The binder covered a largely acidic surface of the SUKH-4 immunity protein from Micromonospora sp. HK10, comprising a helix near the C-terminus, the hydrophobic tail beyond it and neighboring loops.

Target sequence: MKEAVPMTVTHADLLALWSETHVRLLDREAVDGLGLPDDAVRVLVDVGLPVHVGHYGFEPVPPRLFTPASGTGTWCQIGRDEGGDFSLDLATEALWSCVDTPELPTRFVNTTVSAFVELLCSAVRGRRDHAGDVSANYDALHTAVSKVDPRALDDDENYWSVILEQMEIGLF

Starting 80-residue minibinder: MKRPENKKEIKEITEYYLNEFFEDVEEYGWSEEEQEKEFKEAKKKIYYDVSVYFGVYGPNDPDTYKVKKEIQKVIKEFLS

Modelled complex:
């Protein structure tokens, strides 16, 4: 039997953490026809993307299809922060953080968009629940990433690996 | 104020901690396992001090990745 990464986060879960101004939903018409995986469509249309939450700079942008520099496959940008664009590789469903300079590598973020949103929820909730306790906050987020999307920690340069490293040493 | 493009400071901070690490290896006679642990701690100190020196904090700062890559380059050159 095939196991799937469960989708547990809902629009209500986001609103329990943030005001409506920090959650962006897209109209289905803006998303249909882009060839996005079902997980991404559900997140963009039904769950929402967070906007500048919990010291994270991520913000959604209108979805934009593009062909990466390699010239193969179709990707879709869905957001950005100061460090780069957040784009889906439509062949794999994976979310990547892509910088606009050739000297900086593309960073793996999550196996799916829903994993990304779920982990942002966990990160914000953990920081609230463990305020002032760096070790407990680090442990909570590390546990959450390991449960939700263990592949996010496979490379020290991955998005969540860098966040956890910065938390551990007191930079974040 | 400071800019990570100034690679001289990254090199100086990194080599300071690497030299200190190797002096400690000799002084304390660490096992290979102890050396691996302490080298990891030295790298954390380097990353912290370089980041503080340049005012680079948080995952949203675009210079975070540049600092990490330059530190890695200096370490690789030092060990070669």
């Amino acid at each position: 039997m095939k196991e799937a990464v469960p989708m547990t986060v809902t629009h209500a879960d986001l609103l329990a953490l943030w005001s409506e101004t920090h959650v962006r939903l897209l109209d289905r018409e803006a998303v249909d026809g882009l060839g996005l995986p079902d997980d991404a469509v559900r997140v963009l249309v039904d769950v929402g993307l967070p906007v500048h939450v919990g010291h994270y700079g991520f913000e959604p942008v209108p979805p934009r299809l593009f062909t990466p520099a390699s010239g193969t496959g179709t990707w879709c940008q869905i957001g950005r922060d100061e460090g780069g664009d957040f784009s889906l590789d439509l062949a794999t469903e994976a979310l990547w953080s892509c910088v606009d300079t050739p000297e900086l590598p593309t960073r793996f973020v999550n196996t799916t968009v829903s994993a990304f949103v779920e982990l942002l929820c966990s990160a914000v909730r953990g920081r609230r629940d463990h305020a002032g306790d760096v070790s407990a906050n680090y442990d909570a987020l590390h546990t959450a990433v390991s449960k939700v999307d263990p592949r996010a920690l496979d490379d020290d340069e991955n998005y969540w690996s860098v966040i956890l490293e910065q938390m551990e040493i007191g930079l974040f | 104020m400071k800019r990570p493009e100034n690679k001289k400071e990254i090199k100086e901070i990194t080599e300071y901690y690497l030299n200190e690490f190797f002096e400690d290896v000799e002084e304390y006679g660490w096992s290979e396992e102890e050396q691996e642990k302490e080298f990891k701690e030295a790298k954390k100190k380097i990353y912290y001090d370089v980041s503080v020196y340049f005012g680079v904090y948080g995952p949203n700062d675009p210079d975070t990745y540049k600092v990490k890559k330059e530190i890695q380059k200096v370490i690789k050159e030092f060990l070669s």

The binder engaged through helix 2, helix 3 and their connecting loop; any residue numbered above 80 is the target's. All structures and outcomes were computed, and none was confirmed by experiment. Each variant was compared with its parent, the best design up to that point.

## Variant 1: Y65E

Binder Tyr65, in helix 3, lay against target Leu104, Pro105, Arg107 and Glu157. The takeaway for Y65E was that predicted binding deteriorated. No reliable pose emerged. Glutamate probably sacrificed ring packing and brought a negative charge near Glu157.

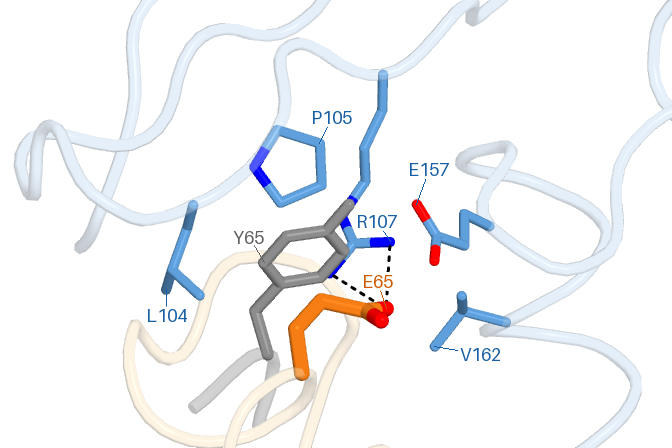
Y65E, with the old side chain gray, the new one orange, and target residues including Leu104, Arg107 and Glu157 blue. In every panel, a dashed line is a polar contact in that particular model; the text goes by what most predictions agree on, which may be fewer bonds.

## Variant 2: K40Y, S51Y, Q72N

In helix 2, Lys40 had no steady partner and Ser51 touched target Leu171; in helix 3, Gln72 grazed Glu157. In terms of predicted binding, these edits made the binder superior to the parent, and all were carried forward.

Tyr40 hydrogen-bonded to Glu168, and Asn72 to Asp156 and Glu157. Tyr51 hydrogen-bonded to Glu165 and covered Gln166, Ile169 and Leu171, which binder Tyr47 ceased to contact. Tyrosine plausibly suited this mixed polar and hydrophobic surface, although no single edit could be credited.

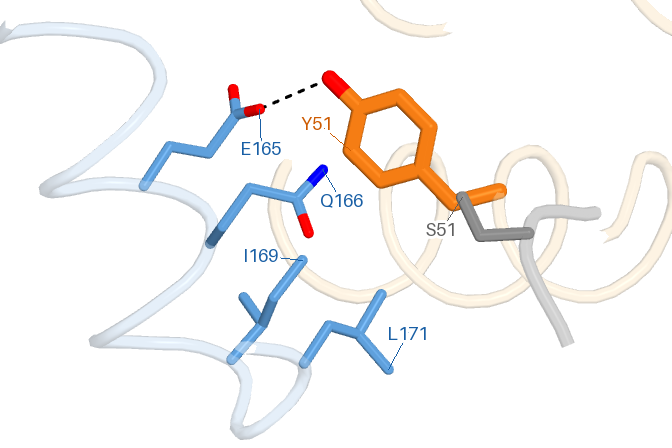
S51Y with target Glu165, Gln166, Ile169 and Leu171.

## Variant 3: Y40K, T64D, Y65F

Tyr40 hydrogen-bonded to target Glu168, while in helix 3 Thr64 brushed Val162 and Gln166 and Tyr65 rested on Arg107. This variant was predicted to bind less avidly than the parent. The pose shifted, Lys40 found no steady partner and Phe65 met Leu104. Asp64 paired with Arg107, but repulsion from nearby Glu157 may have offset that gain.

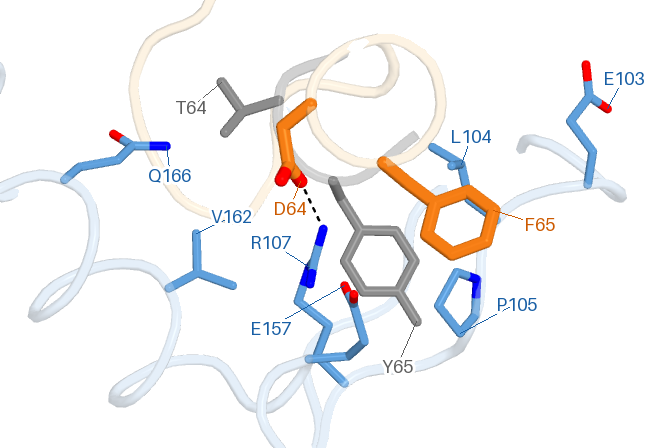
Y65F and T64D with target Leu104, Arg107 and Glu157.

## Variant 4: Y40R, Y65K, N72E

Tyr40 engaged target Glu168, Tyr65 lay on Arg107, and Asn72 hydrogen-bonded to Asp156 and Glu157. What these edits did to modelled binding was reduce it sharply. The binder could not be placed reliably. Like charges may have been responsible, with Lys65 near Arg107 and Glu72 near the acidic pair.

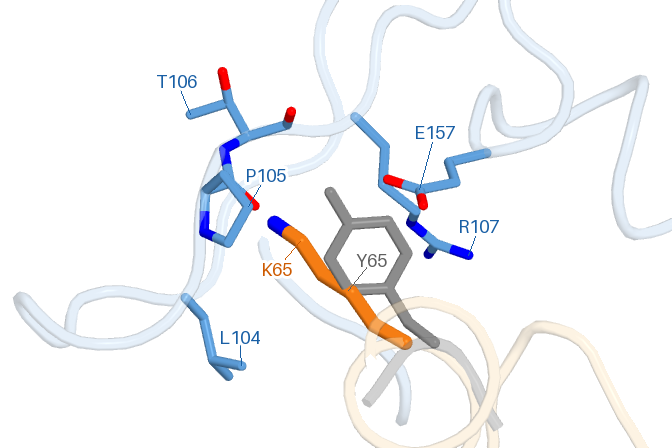
Y65K overlaid on the parent's pose, with target Pro105, Arg107 and Glu157.

## Variant 5: Y47M, P62E, K68Q

Tyr47 in helix 2 touched target Glu165. In helix 3, Pro62 touched Gly83, and Lys68 bonded to the Asp156 backbone and formed a salt bridge with Glu165. The takeaway was that predicted binding deteriorated greatly. The pose was uncertain. Losing a positive charge and adding a negative one probably suited this acidic surface poorly.

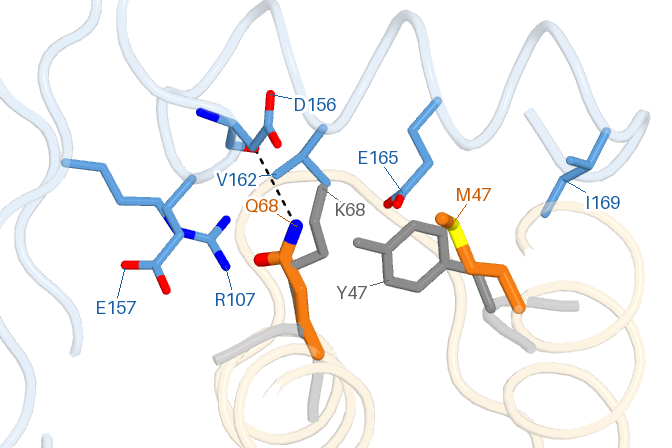
K68Q and Y47M with target Asp156, Glu157 and Glu165.

## Variant 6: Y47A

Tyr47 leaned on target Glu165. For predicted binding, Y47A made the binder far superior to the parent, and it was carried forward.

Ala47 still touched Glu165. Elsewhere, binder Val52 reached Leu171, the backbone of binder Val56 hydrogen-bonded to Gln166, and binder Pro59 met target Tyr56. Removing a bulky ring one turn from Tyr51 apparently let helix 2 and the loop settle more closely.

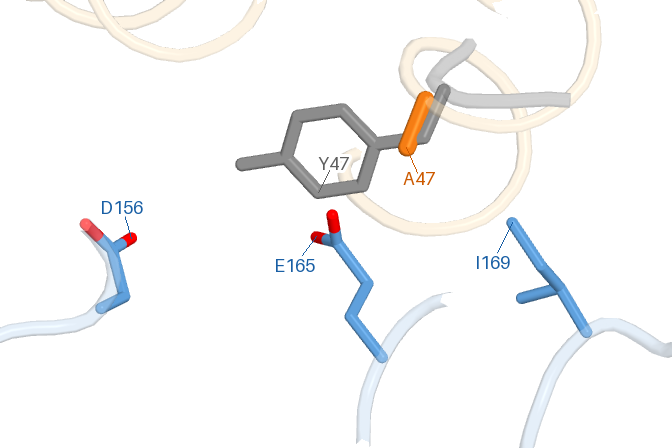
Y47A with target Asp156, Glu165 and Ile169.

## Variant 7: Y48F

Tyr48, in helix 2, covered target Ile169 and Leu171. The Y48F variant was expected to bind about as well as the parent, which was retained. Phe48 kept both contacts, suggesting that the hydroxyl added little on this hydrophobic patch.

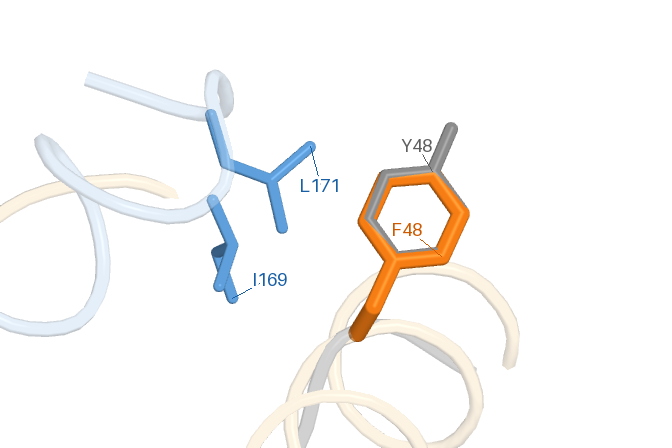
Y48F with target Ile169 and Leu171.

## Variant 8: Y65S

Tyr65 now sat against target Val99 and Arg107. The effect of Y65S on computed binding was to reduce it. Ser65 touched only Arg107, and binder Val56 lost its bond to Gln166. Serine was probably too small to replace the ring.

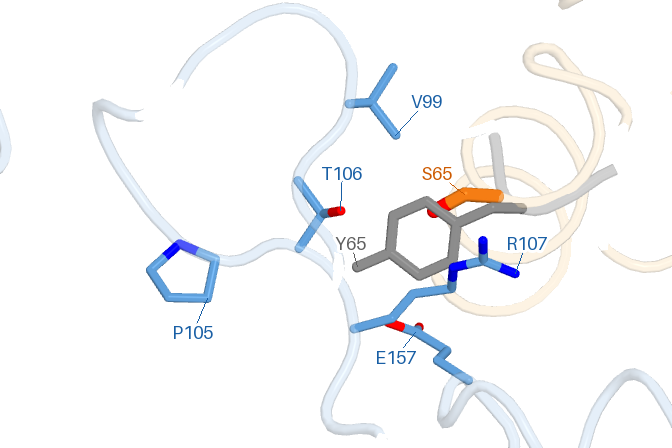
Y65S with target Val99 and Arg107.

## Variant 9: K43I, Y48F, Y57Q

Lys43 in helix 2 grazed target Asp156, Tyr48 covered Ile169 and Leu171, and loop residue Tyr57 rested on Leu171. The takeaway here was that predicted binding deteriorated. Phe48 kept its contacts, but Ile43 only brushed Glu165, and Gln57 scarcely reached Gln166 and Leu171. Because Y48F alone was neutral, reduced packing at position 57 was a plausible cause, though K43I could not be excluded.

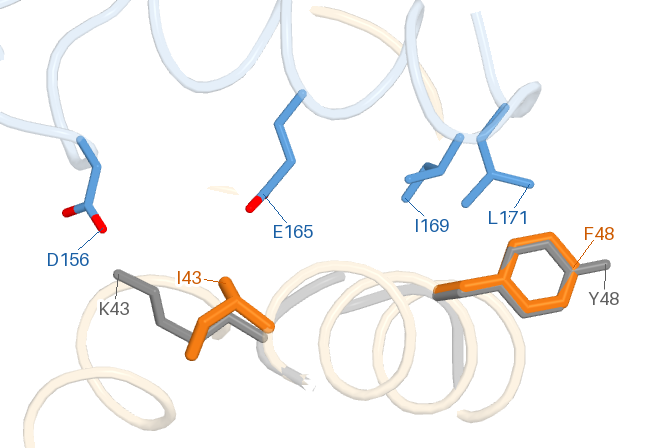
Y48F and K43I with target Asp156, Glu165, Ile169 and Leu171.

## Variant 10: A47R

Ala47 touched target Glu165. In terms of modelled binding, A47R made the binder far inferior to the parent. Arg47 formed salt bridges with Asp156 and Glu165, yet binder Val52 and Val56 lost their hold on Leu171 and Gln166. The cost of its bulk apparently outweighed the complementary charge.

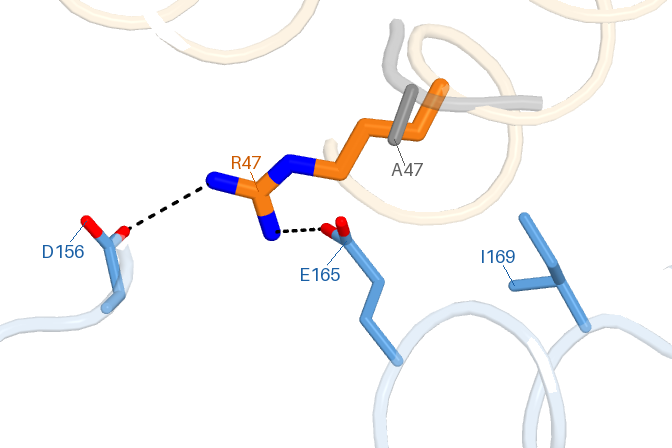
A47R with target Asp156, Glu165 and Ile169.

## Variant 11: A47F

Ala47, against target Glu165, was next replaced by phenylalanine. This variant was predicted to bind far less avidly than the parent. Phe47 still touched Glu165, but the binder loop lost its Val56 bond to Gln166 and its Pro59 contact with target Tyr56. As with tyrosine and arginine, size seemed to be the obstacle.

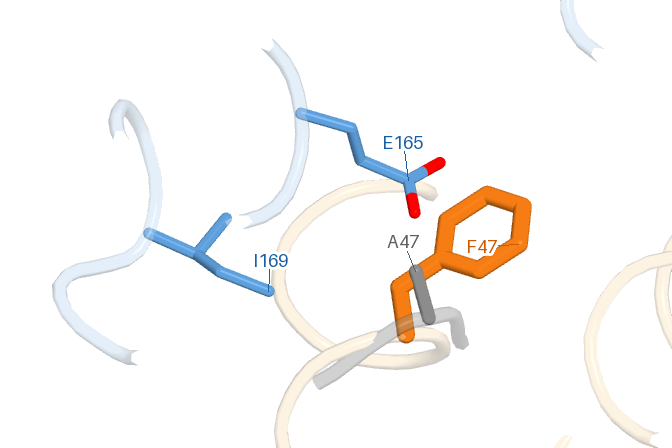
A47F with target Glu165 and Ile169.

## Variant 12: Y51M, Y57F, P59A

Tyr51 hydrogen-bonded to target Glu165 and covered Gln166, Ile169 and Leu171. In the loop, Tyr57 touched Leu171, and Pro59 nestled among target Tyr56, Tyr159, Ile163 and Phe172. What the edits did to predicted binding was reduce it greatly.

Met51 lost Glu165 and Ile169, while Phe57 kept Leu171. Ala59 retained Ile163 and gained a backbone bond to Gln166 but left the aromatic residues. Thinner packing and the missing Tyr51 hydroxyl may both have contributed.

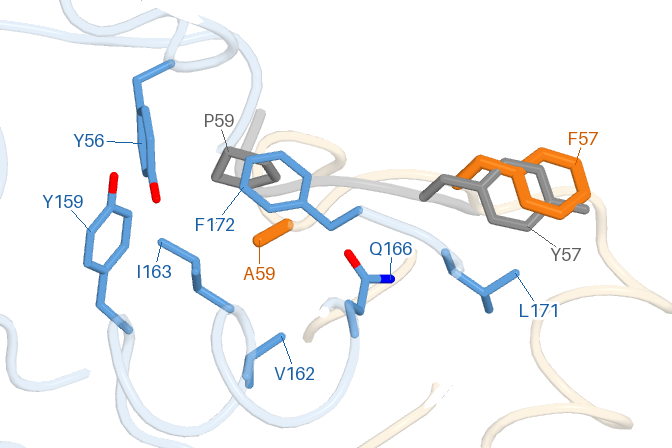
P59A and Y57F with target Tyr56, Ile163, Leu171 and Phe172.

## Variant 13: P59S

Pro59 occupied the largely aromatic cluster on the target. The takeaway for P59S was that predicted binding held steady, and the parent was retained. Ser59 only skimmed Gln166 and Phe172, so the contacts did not explain this tolerance.

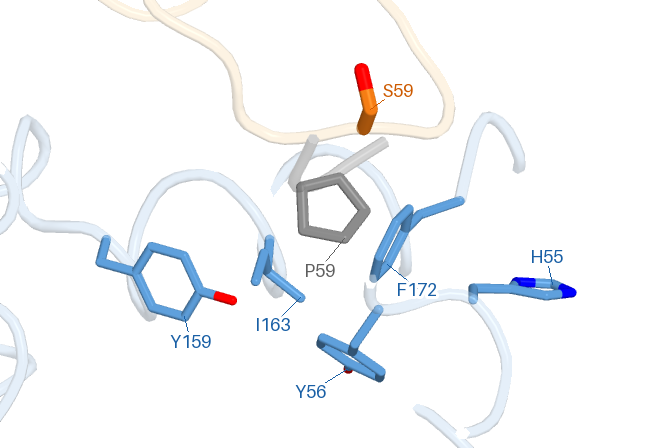
P59S with target Tyr56, Tyr159, Ile163 and Phe172.

## Variant 14: K68E

Lys68 formed salt bridges with target Asp156 and Glu165 and lay along Glu157 and Val162. For computed binding, K68E left the binder far inferior to the parent. No dependable pose was found, probably because the charge reversal turned attraction into repulsion among these carboxylates.

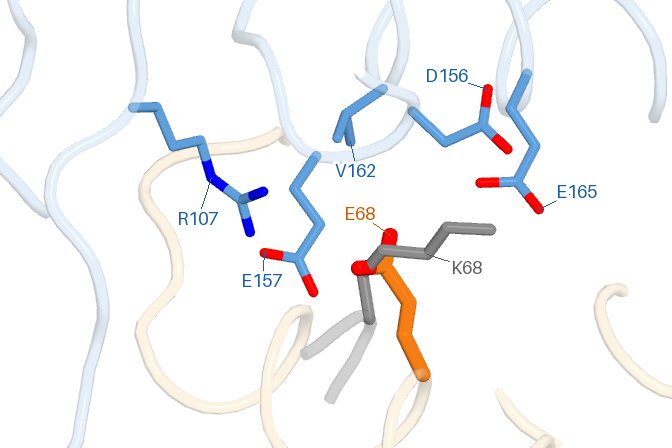
K68E with target Asp156, Glu157, Val162 and Glu165.

## Variant 15: P59S, N60Y, Y65V

Pro59 sat in the aromatic cluster, its loop neighbor Asn60 hydrogen-bonded to the backbone of target His55, Gly57 and Gly83, and Tyr65 touched Val99 and Arg107. This variant was expected to bind less avidly than the parent.

Ser59 bonded to the target His55 backbone and touched Phe172, Tyr60 traded the asparagine's bonds for packing against Glu82, and Val65 kept only Arg107. Since P59S alone was neutral, the other edits were likelier causes.

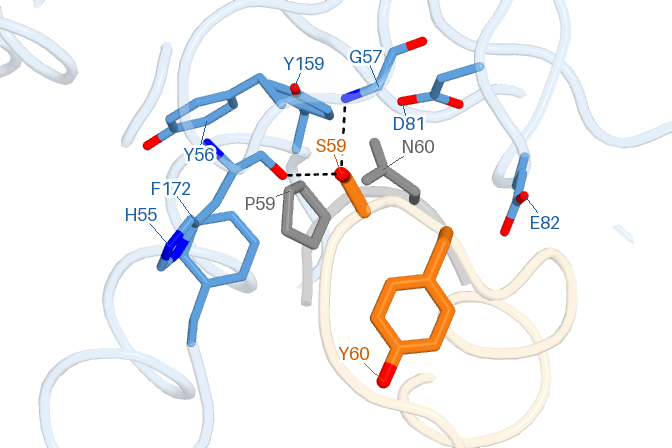
P59S and N60Y with target His55, Gly57, Glu82 and Phe172.

## Variant 16: Y65I

Tyr65 rested on target Val99 and Arg107. What Y65I did to modelled binding was reduce it. Ile65 kept only Arg107, and binder Val56 and Gly58 lost their backbone bonds to Gln166. Hydrophobicity alone apparently could not substitute for tyrosine's flat shape and reach.

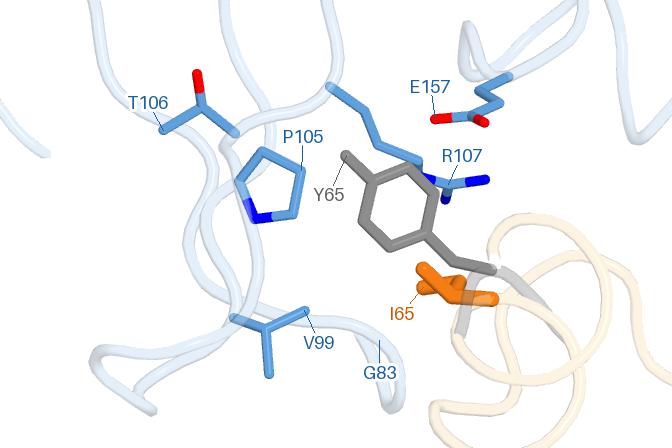
Y65I with target Val99 and Arg107.

## Variant 17: Y40R, K66V, K68G

Tyr40 hydrogen-bonded to target Glu168; in helix 3, Lys66 paired with Asp100, and Lys68 with Asp156 and Glu165. The takeaway was that predicted binding deteriorated severely. The pose was unresolved. Losing Lys68 was a plausible cause, since the Lys66 salt bridge had also disappeared in neutral variants.

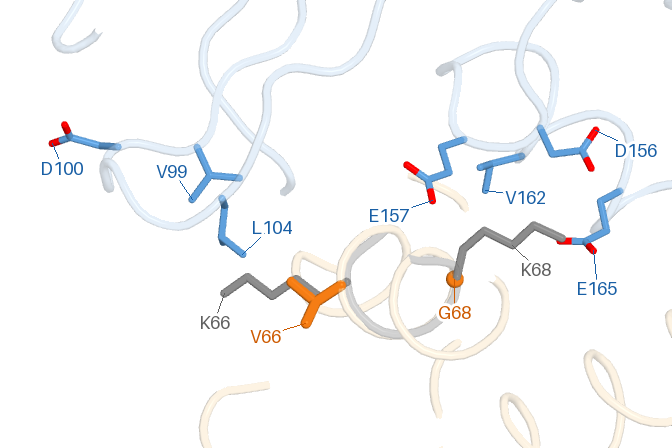
K68G and K66V with target Asp100, Asp156 and Glu165.

## The final design and the target's preferences

Variant 6 was the best overall. It carried K40Y, Y47A, S51Y and Q72N and was predicted to bind far better than the starting design.

Final sequence: MKRPENKKEIKEITEYYLNEFFEDVEEYGWSEEEQEKEFYEAKKKIAYDVYVYFGVYGPNDPDTYKVKKEINKVIKEFLS

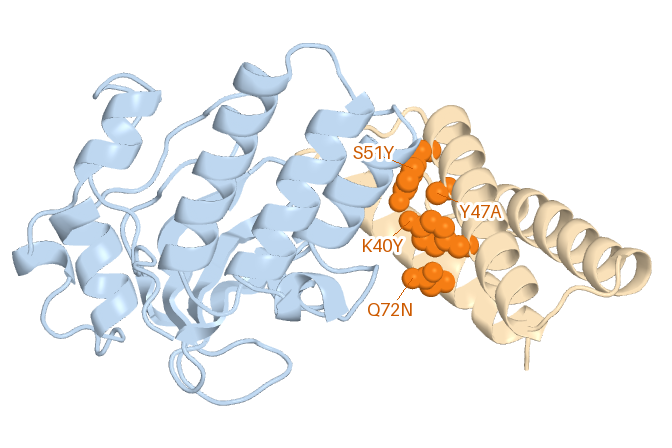
The final complex, with the target pale blue, the binder pale orange and side chains that differ from the start as orange spheres.

On binder helix 2, the predictions favored a small residue at position 47, with aromatic rings at 48 and 51 over target Ile169 and Leu171. Either tyrosine or phenylalanine served at 48. Tyr40, Tyr51 and, on helix 3, Asn72 supplied hydrogen bonds to acidic target residues, although their benefit was shown only as a group.

On helix 3, the predictions favored lysine at 68, between target Asp156 and Glu165, and tyrosine at 65 against Arg107. The favored loop made backbone bonds to Gln166 and tolerated serine at 59; support for its Tyr57 and Asn60 came only from combined edits. The changes to avoid, by these predictions, were bulk at 47 even when it added salt bridges, negative charge at 68, and small, aliphatic or acidic replacements at 65.